# Shaping a minibinder for a fungal gamma-glutamylcyclotransferase

Our starting design is a helical minibinder of 63 residues, modelled against a putative gamma-glutamylcyclotransferase from Mortierellaceae, or possibly one domain of it.

Target sequence: MTDPHPCFFYGSLMSTRVLNSVTRPGPEANLYTVPAAIRGYVRYSYHNEPYPGMIATKEEGCIVEGLLVFGHSLMDRFRLDQFEGSEYTREILSVKVLAPVPGDFNVMNGKKPLAAGDVIQSYVYVFTGPHAHLDQSRPWDYEAFKRDHLELWMSTSSDFV

Starting design: RKMSIFEFLKYLKDNFRFLKADRSDLSDETFAYLEEFREAAKEYFDENFGGDIDFEEAFDRFA

Modelled complex:
Amino acid sequence: MTDPHPCFFYGSLMSTRVLNSVTRPGPEANLYTVPAAIRGYVRYSYHNEPYPGMIATKEEGCIVEGLLVFGHSLMDRFRLDQFEGSEYTREILSVKVLAPVPGDFNVMNGKKPLAAGDVIQSYVYVFTGPHAHLDQSRPWDYEAFKRDHLELWMSTSSDFV
Amino acid sequence: RKMSIFEFLKYLKDNFRFLKADRSDLSDETFAYLEEFREAAKEYFDENFGGDIDFEEAFDRFA
């Protein structure tokens, strides 16, 4: 059963390796991924952890870029909810797609194709734990995460071992 | 960051109330799908909170 909302990933789940380890897709999975952005949020590094948290901000011009994935099942949502845990809350927020999306994947909006710049509703895992757990002096950098932390984290964290 | 046993049971109550639904009016397809979710929830419970606590008993008592 396919979830009608896509999901926007801004952190470690932007890695296909991480996402697949969580959702464990079978050969029948039919997912579509595009770059996307959300306005009014900032992404900080979590203290002493390689992944980030994203919180709302009133500061003008703040944008977080990430990946928008269509086609997850309800079981995928369950696995994502458990992976994100208690400090993140799944919310429905407006997200701008940065590339076209075939209409077949836009189930909740009448299967209308999406053009770059279109805004749709998406699930987003917003950090709702104590803000002191985020290092607000250190914006999170995905390329640095992939280069420096991904392999060690996946080999040592109880989430994956 | 991992949910506690209480948080997990509350999550199930809030998100999957149909796991406590009466079987009598469910189609075979709907029932099979719900059983898949129940099995996944039990597996997670046993892996993360397991021991002497039975999943079905804990979930029923929490609600």

Every structure here, and every gain, loss or tie, is a computational estimate rather than a measurement.

The binder lays two helices against a helical stretch of the target. From helix 1, F8, Y11 and F16 rest on target F78, while Y11 and N15 hydrogen-bond to target D81 and R90, respectively. From helix 2, Y33, F37, A40 and Y44 together cover target M1, L74, M75, F78 and Q82. The binder's N-terminal loop runs beside target G85 and S86.

Each variant is made from, and compared with, the parent sequence, meaning the best design so far. Mutations are always in the binder, and any residue numbered above 63 belongs to the target.

## 1. A41G

Does predicted binding get worse or better with A41G?

Result: Much worse, most likely. A41, in helix 2, only grazes target F78, yet the variant cannot be placed confidently on the target. Glycine removes a methyl group and frees the backbone, so it may weaken the helix as well as the contact. We keep alanine.

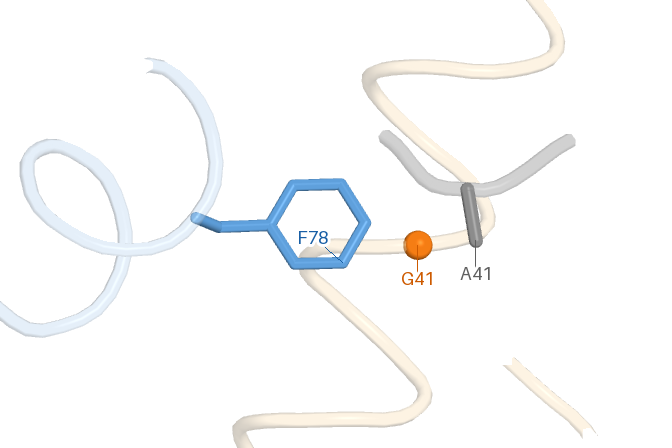
A41G beside target F78, with the old side chain gray, the new one orange and target residues blue, as in all the close-ups. Throughout, dashed lines are the polar contacts of just the one model drawn; only those that persist from model to model count as bonds in the text.

## 2. K2M

Would you expect K2M to loosen the binder's hold?

Result: Yes, the predicted hold loosens greatly. K2, in the N-terminal loop, just brushes target S86, and with methionine there is no reliable pose. Losing the positive charge may matter, but so faint a contact does not explain the drop. Lysine stays.

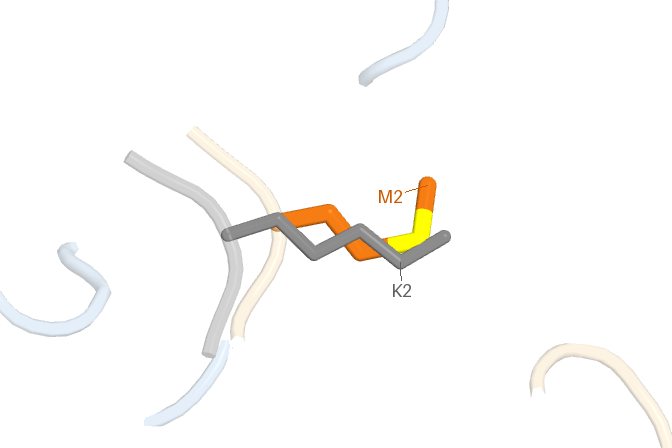
K2M, with no target residue near enough to be drawn.

## 3. E7K

Is the E7K variant a better binder than the parent sequence?

Result: No, it is predicted to be poorer. E7, in helix 1, makes only glancing contact with target S86. Reversing its charge leaves the binder's placement uncertain, for reasons the contacts do not reveal, and we retain glutamate.

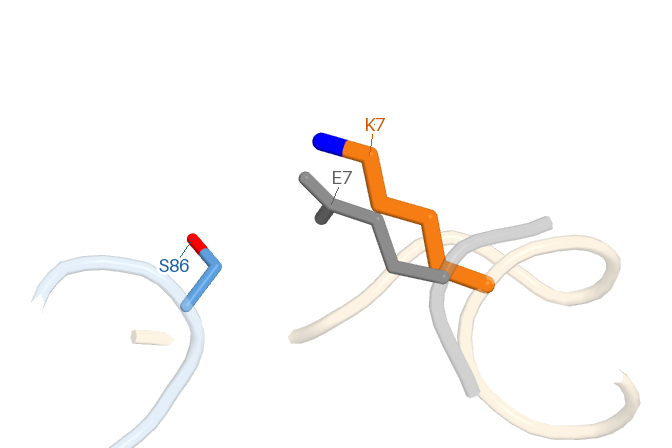
E7K near target S86.

## 4. Y33V

Would you expect Y33V to destabilise the complex?

Result: Yes, the complex is likely destabilised. Y33 reaches from helix 2 to target M1 and L74, whereas the variant has no dependable pose. Valine is short and less comfortable in a helix, so it probably cannot replace the ring's packing. Tyrosine remains.

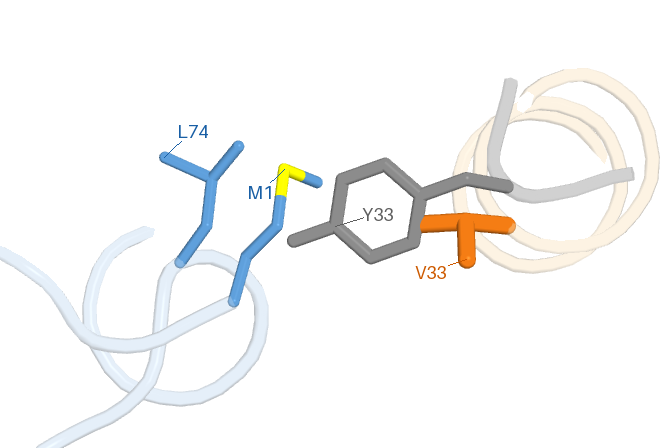
Y33V with target M1 and L74.

## 5. Y44F

Which way does predicted binding move with Y44F?

Result: Sharply down. Y44, in helix 2, lies against target F78 and Q82. Phenylalanine lacks only the hydroxyl, yet no convincing pose emerges. That hydroxyl has no identified hydrogen bond to the target, so the loss is unexplained. The mutation is dropped.

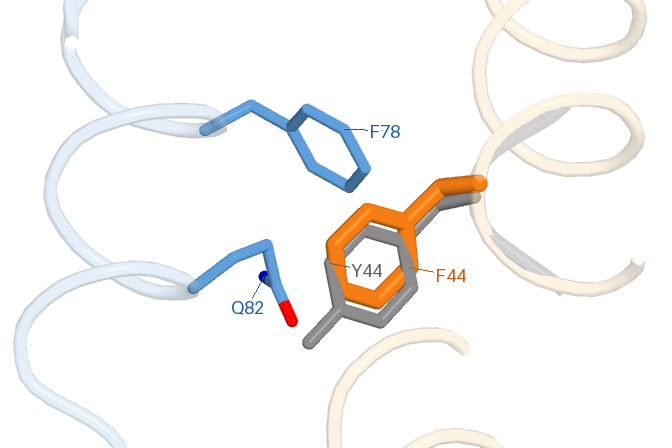
Y44F laid onto the earlier design's pose, beside target F78 and Q82.

## 6. R1V

Should R1V loosen the binder's grip?

Result: Yes, the modelled grip is far weaker. The backbone of R1 hydrogen-bonds to that of target S86, and the valine variant has no trustworthy placement. Valine has the same backbone groups, though its branching might disturb the loop's shape. The starting design is still our parent sequence.

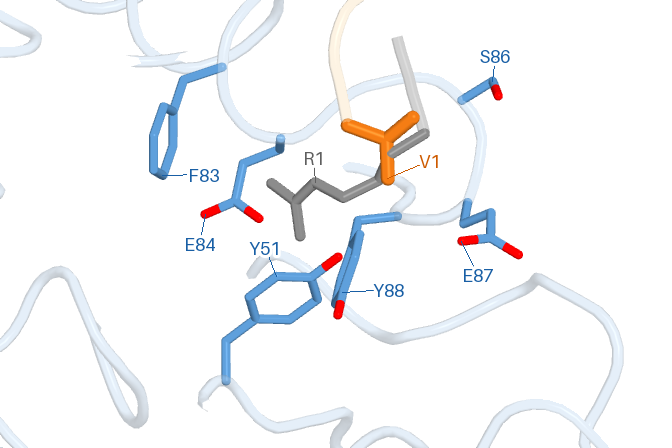
R1V among target Y51, F83, E84, S86, E87 and Y88.

## 7. M3F, Y11H and R23I

Do M3F, Y11H and R23I together make a better binder than the parent sequence?

Result: Yes, a better one by prediction. In the N-terminal loop, F3 keeps methionine's packing on target G85 and S86, and adds packing and a backbone hydrogen bond to Q82. In helix 1, H11 preserves tyrosine's hydrogen bond and packing with target D81 but leaves F78. Loop position 23 has no steady target contact with either side chain.

The pose also shifts. Binder K2 gains a salt bridge to target D159, F8 meets D81, and L12 settles on F78. Meanwhile Y33 loses target M1, and F37 and A40 lose M75. A better-anchored loop may outweigh these losses, but no single mutation can take the credit. All three enter the parent sequence.

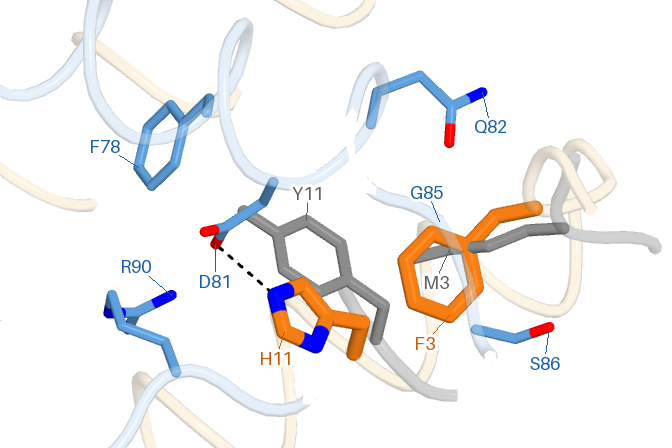
M3F and Y11H with target F78, D81, Q82, G85, S86 and R90.

## 8. N15E

Would N15E make the complex less stable?

Result: No, it is likely stabilised. N15, in helix 1, hydrogen-bonds to target R90, while glutamate forms salt bridges with both R77 and R90. It also comes close to the negative D81, but attraction to the arginines apparently outweighs that repulsion. Elsewhere, binder E36 gains packing on target L74. We carry E15 forward.

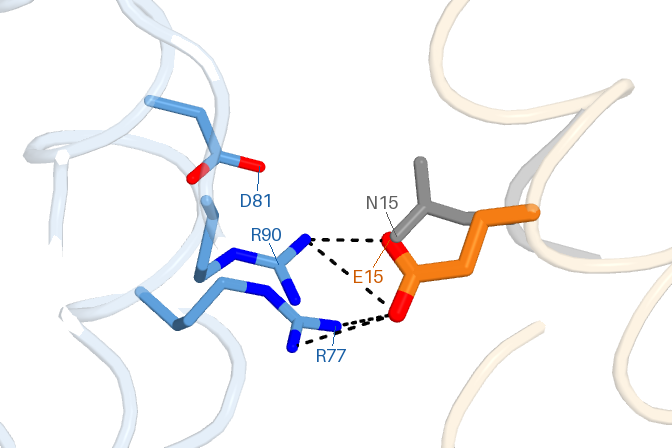
N15E with target R77, D81 and R90.

## 9. F8Y

Is binding expected to get worse or better with F8Y?

Result: Far worse, in the model. F8, in helix 1, packs against target F78, D81 and Q82. Tyrosine keeps that packing and adds a hydrogen bond to the F78 backbone. Burying its hydroxyl may cost more than the bond repays, a reminder that an extra contact need not be a gain. We keep F8.

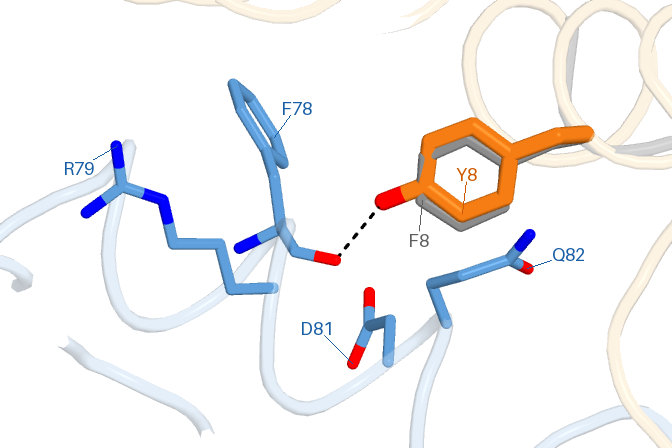
F8Y with target F78, R79, D81 and Q82.

## 10. F8L, L12T and F37Y

Would you expect F8L, L12T and F37Y to weaken the hold?

Result: Yes, the computed hold weakens greatly. Where F8 packs on target F78, D81 and Q82, leucine merely skims Q82. T12 and Y37 keep their predecessors' contacts, with F78 and with L74 and F78 respectively, but bring hydroxyls to a nonpolar patch. Binder Y33 gains a hydrogen bond to target R77, and E36 leaves L74. Thinner, more polar packing is a plausible cause, and none of the mutations is kept.

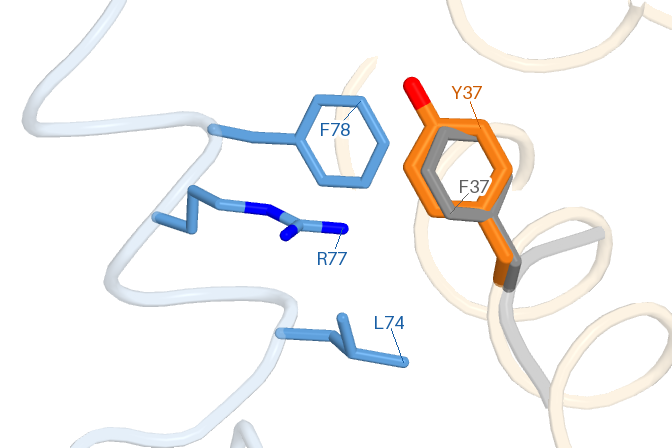
F37Y with target L74, R77 and F78.

## 11. F8Y, F37Y and A41R

Does the variant with F8Y, F37Y and A41R outdo the parent sequence?

Result: No, it is predicted to be a much poorer binder. All three original residues touch target F78, and their replacements leave no credible pose. Added bulk and polarity may crowd that ring, although F8Y does great harm alone, so we cannot judge the other two. The parent sequence stands.

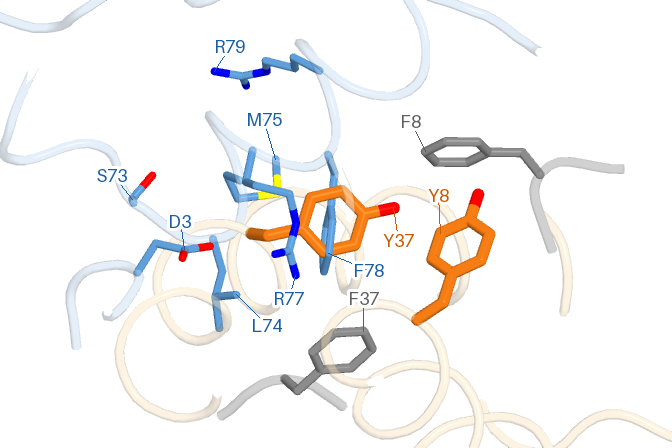
F8Y and F37Y laid onto the earlier design's pose, near target D3, S73, L74, M75, R77, F78 and R79.

## 12. F8I and E43Y

Are F8I and E43Y likely to destabilise the complex?

Result: Yes, severely, by prediction. F8 lies on target F78, D81 and Q82, and E43, in helix 2, lies on M75. The variant's position is unresolved. Isoleucine may fill the flat ring's space poorly, but E43Y could contribute too. Both are set aside.

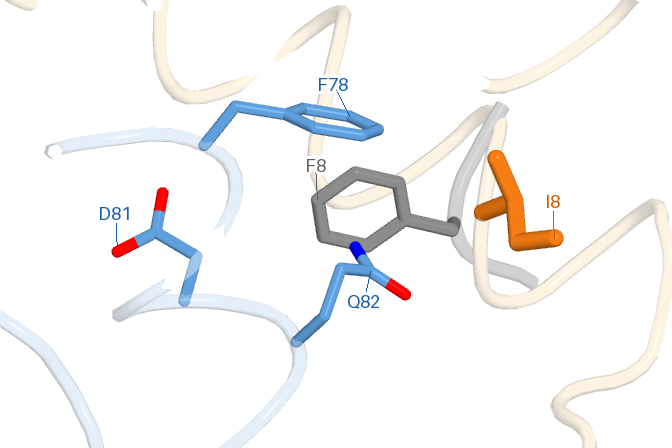
F8I with target F78, D81 and Q82.

## 13. F37L and Y44V

Does binding get worse or better with F37L and Y44V?

Result: Better, most likely. Both helix 2 side chains shrink yet keep their partners: target L74 and F78 for position 37, and M75, F78 and R79 for position 44. Binder A40 regains M75 and F3 reaches D81, while F8 leaves F78. Binder K2 trades its salt bridge with D159 for a hydrogen bond to that residue's backbone, and R1 loses its backbone bond to S86.

Smaller aliphatic side chains may let the helix seat more snugly, though we cannot separate the two mutations. Despite the Y44F result, position 44 evidently needs no hydroxyl in this setting. Both join the parent sequence.

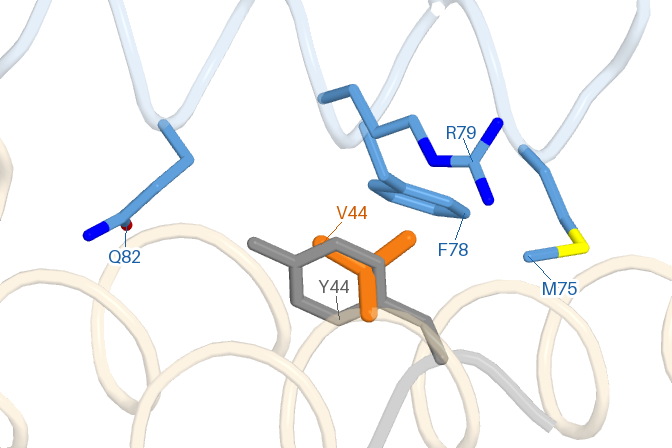
Y44V with target M75, F78, R79 and Q82.

## 14. L12A, A41G and E43I

Would L12A, A41G and E43I slacken the binder's hold?

Result: Yes, the predicted hold is much looser. L12 and A41 pack on target F78 and E43 on M75, and the variant cannot be positioned reliably. Trimming two side chains probably uncovers F78, and A41G is damaging by itself in the starting design. We keep none of them.

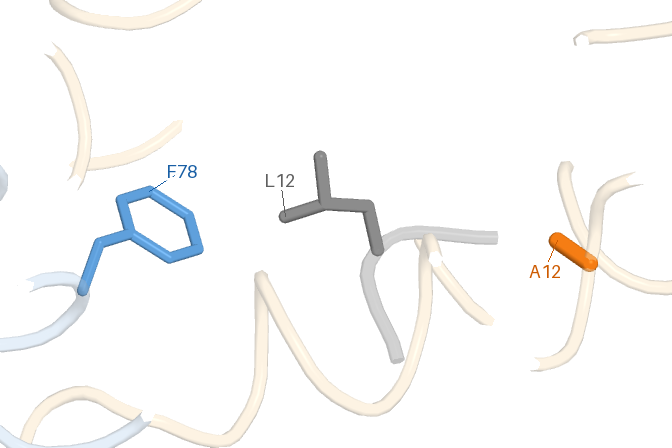
L12A laid onto the earlier design's pose, beside target F78.

## 15. R1G, T30D and R61K

Is the version with R1G, T30D and R61K better than the parent sequence?

Result: No, they are predicted to be on par. R1 now packs on target Y51 and Y88 and forms a salt bridge with E84. Glycine only brushes F83 through S86 and D159. Positions 30 and 61, in helices 2 and 3, have no steady target contact before or after. The arginine's contacts seem dispensable, unless the other mutations compensate. The parent sequence is unchanged.

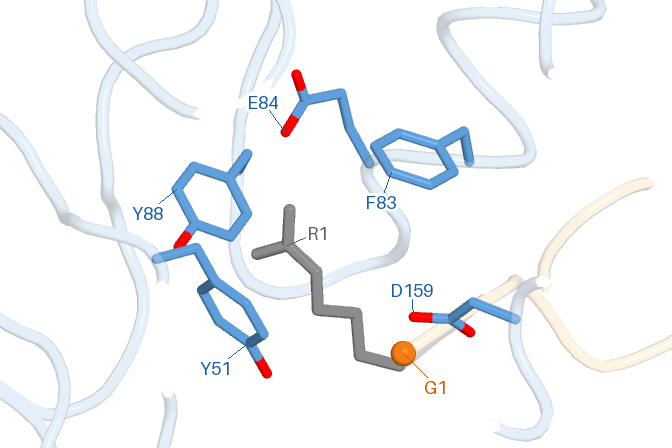
R1G with target Y51, F83, E84, Y88 and D159.

## 16. K2T and A41N

Would you expect K2T and A41N to unsettle the complex?

Result: Yes, it is likely to be strongly destabilised. K2 packs on target Q82 and D159 and bonds to the D159 backbone, while A41 sits against F78. No firm pose survives the changes. Threonine may lack the reach, and asparagine may be too large and polar beside F78. Either could be responsible, and neither is kept.

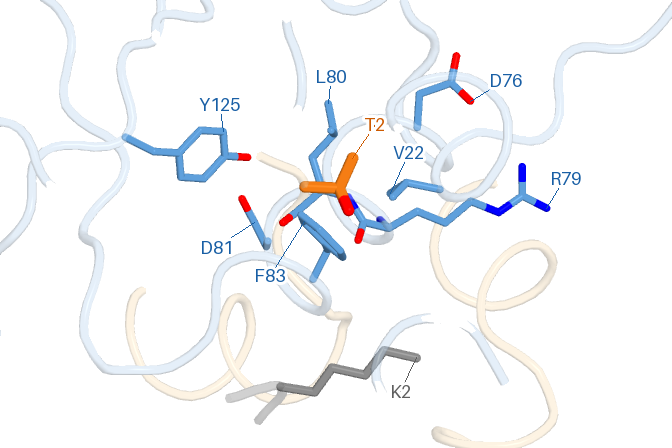
K2T laid onto the earlier design's pose, with target V22, D76, R79, L80, D81, F83 and Y125.

## 17. R1K

Does R1K make binding worse or better?

Result: Most likely neither. Lysine keeps the charge but loses the salt bridge to target E84 and the packing on Y51 and Y88, leaving light touches around Y51, F83 through S86, and D159. This supports the inference that arginine's contacts add little here. R1 stays.

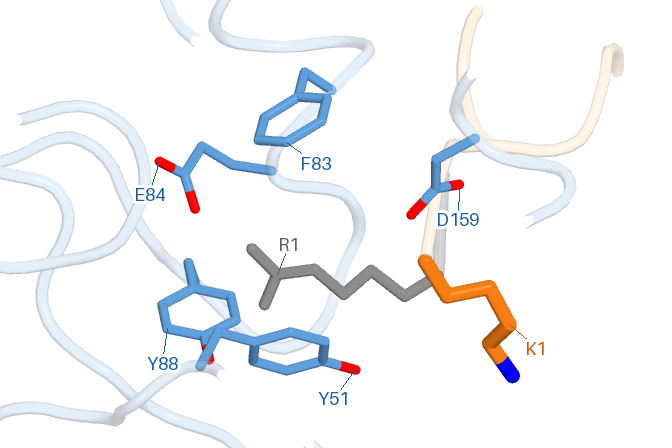
R1K with target Y51, F83, E84, Y88 and D159.

## 18. R1W, F3Y and A40L

Would you expect R1W, F3Y and A40L to loosen the hold?

Result: Yes, by a large predicted margin. In the parent sequence, R1 meets target Y51, E84 and Y88. F3 packs on D81, Q82, G85 and S86, with backbone hydrogen bonding to Q82, and A40 fits against L74, M75 and F78. Enlarging all three leaves no clear pose, perhaps through crowding, though we cannot say where. None is adopted.

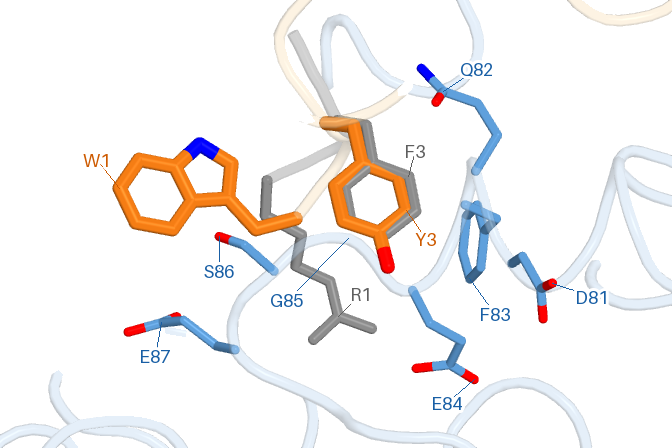
R1W and F3Y beside target D81, Q82, F83, E84, G85, S86 and E87.

## What this target wants

The best design overall is variant 13, which carries M3F, Y11H, N15E, R23I, F37L and Y44V. It is predicted to bind far better than the starting design, and its modelled interface is confident.

Final design: RKFSIFEFLKHLKDEFRFLKADISDLSDETFAYLEELREAAKEVFDENFGGDIDFEEAFDRFA

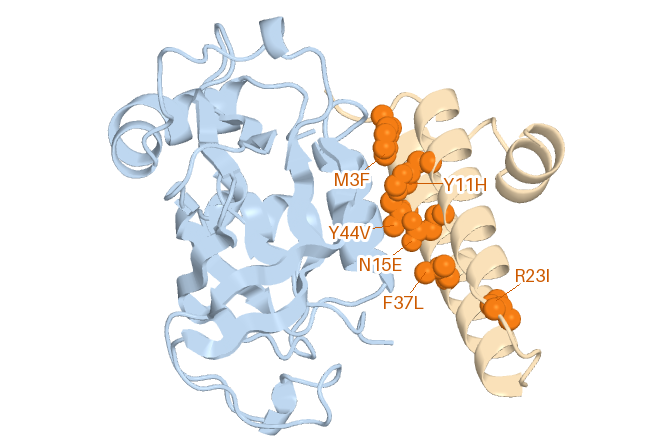
The final complex, with the target pale blue, the binder pale orange and the side chains that differ from the start as orange spheres.

The predictions favor a closely fitted nonpolar surface over target L74, M75 and F78. Binder L12, L37 and V44 supply aliphatic packing, A40 and A41 keep the close approach small, and Y33 extends to target M1 and L74. Position 8, beside target Q82, does best as phenylalanine.

Around this patch, they favor complementary polar groups. The clearest case is E15 between target R77 and R90. H11 hydrogen-bonds to target D81, and E47 pairs with target R24 and R79, though E47 itself is untested. In the N-terminal loop, they favor lysine at 2 to reach target D159 and phenylalanine at 3 against Q82, G85 and S86. Position 1 tolerates lysine or glycine in the final setting, although valine fares badly in the starting one.

The predictions argue against glycine at 41, a hydroxyl at 8, valine at 33, and the tested charge changes at 2 and 7. More tentatively, since those mutations come in groups, they disfavor added bulk or polarity around target F78.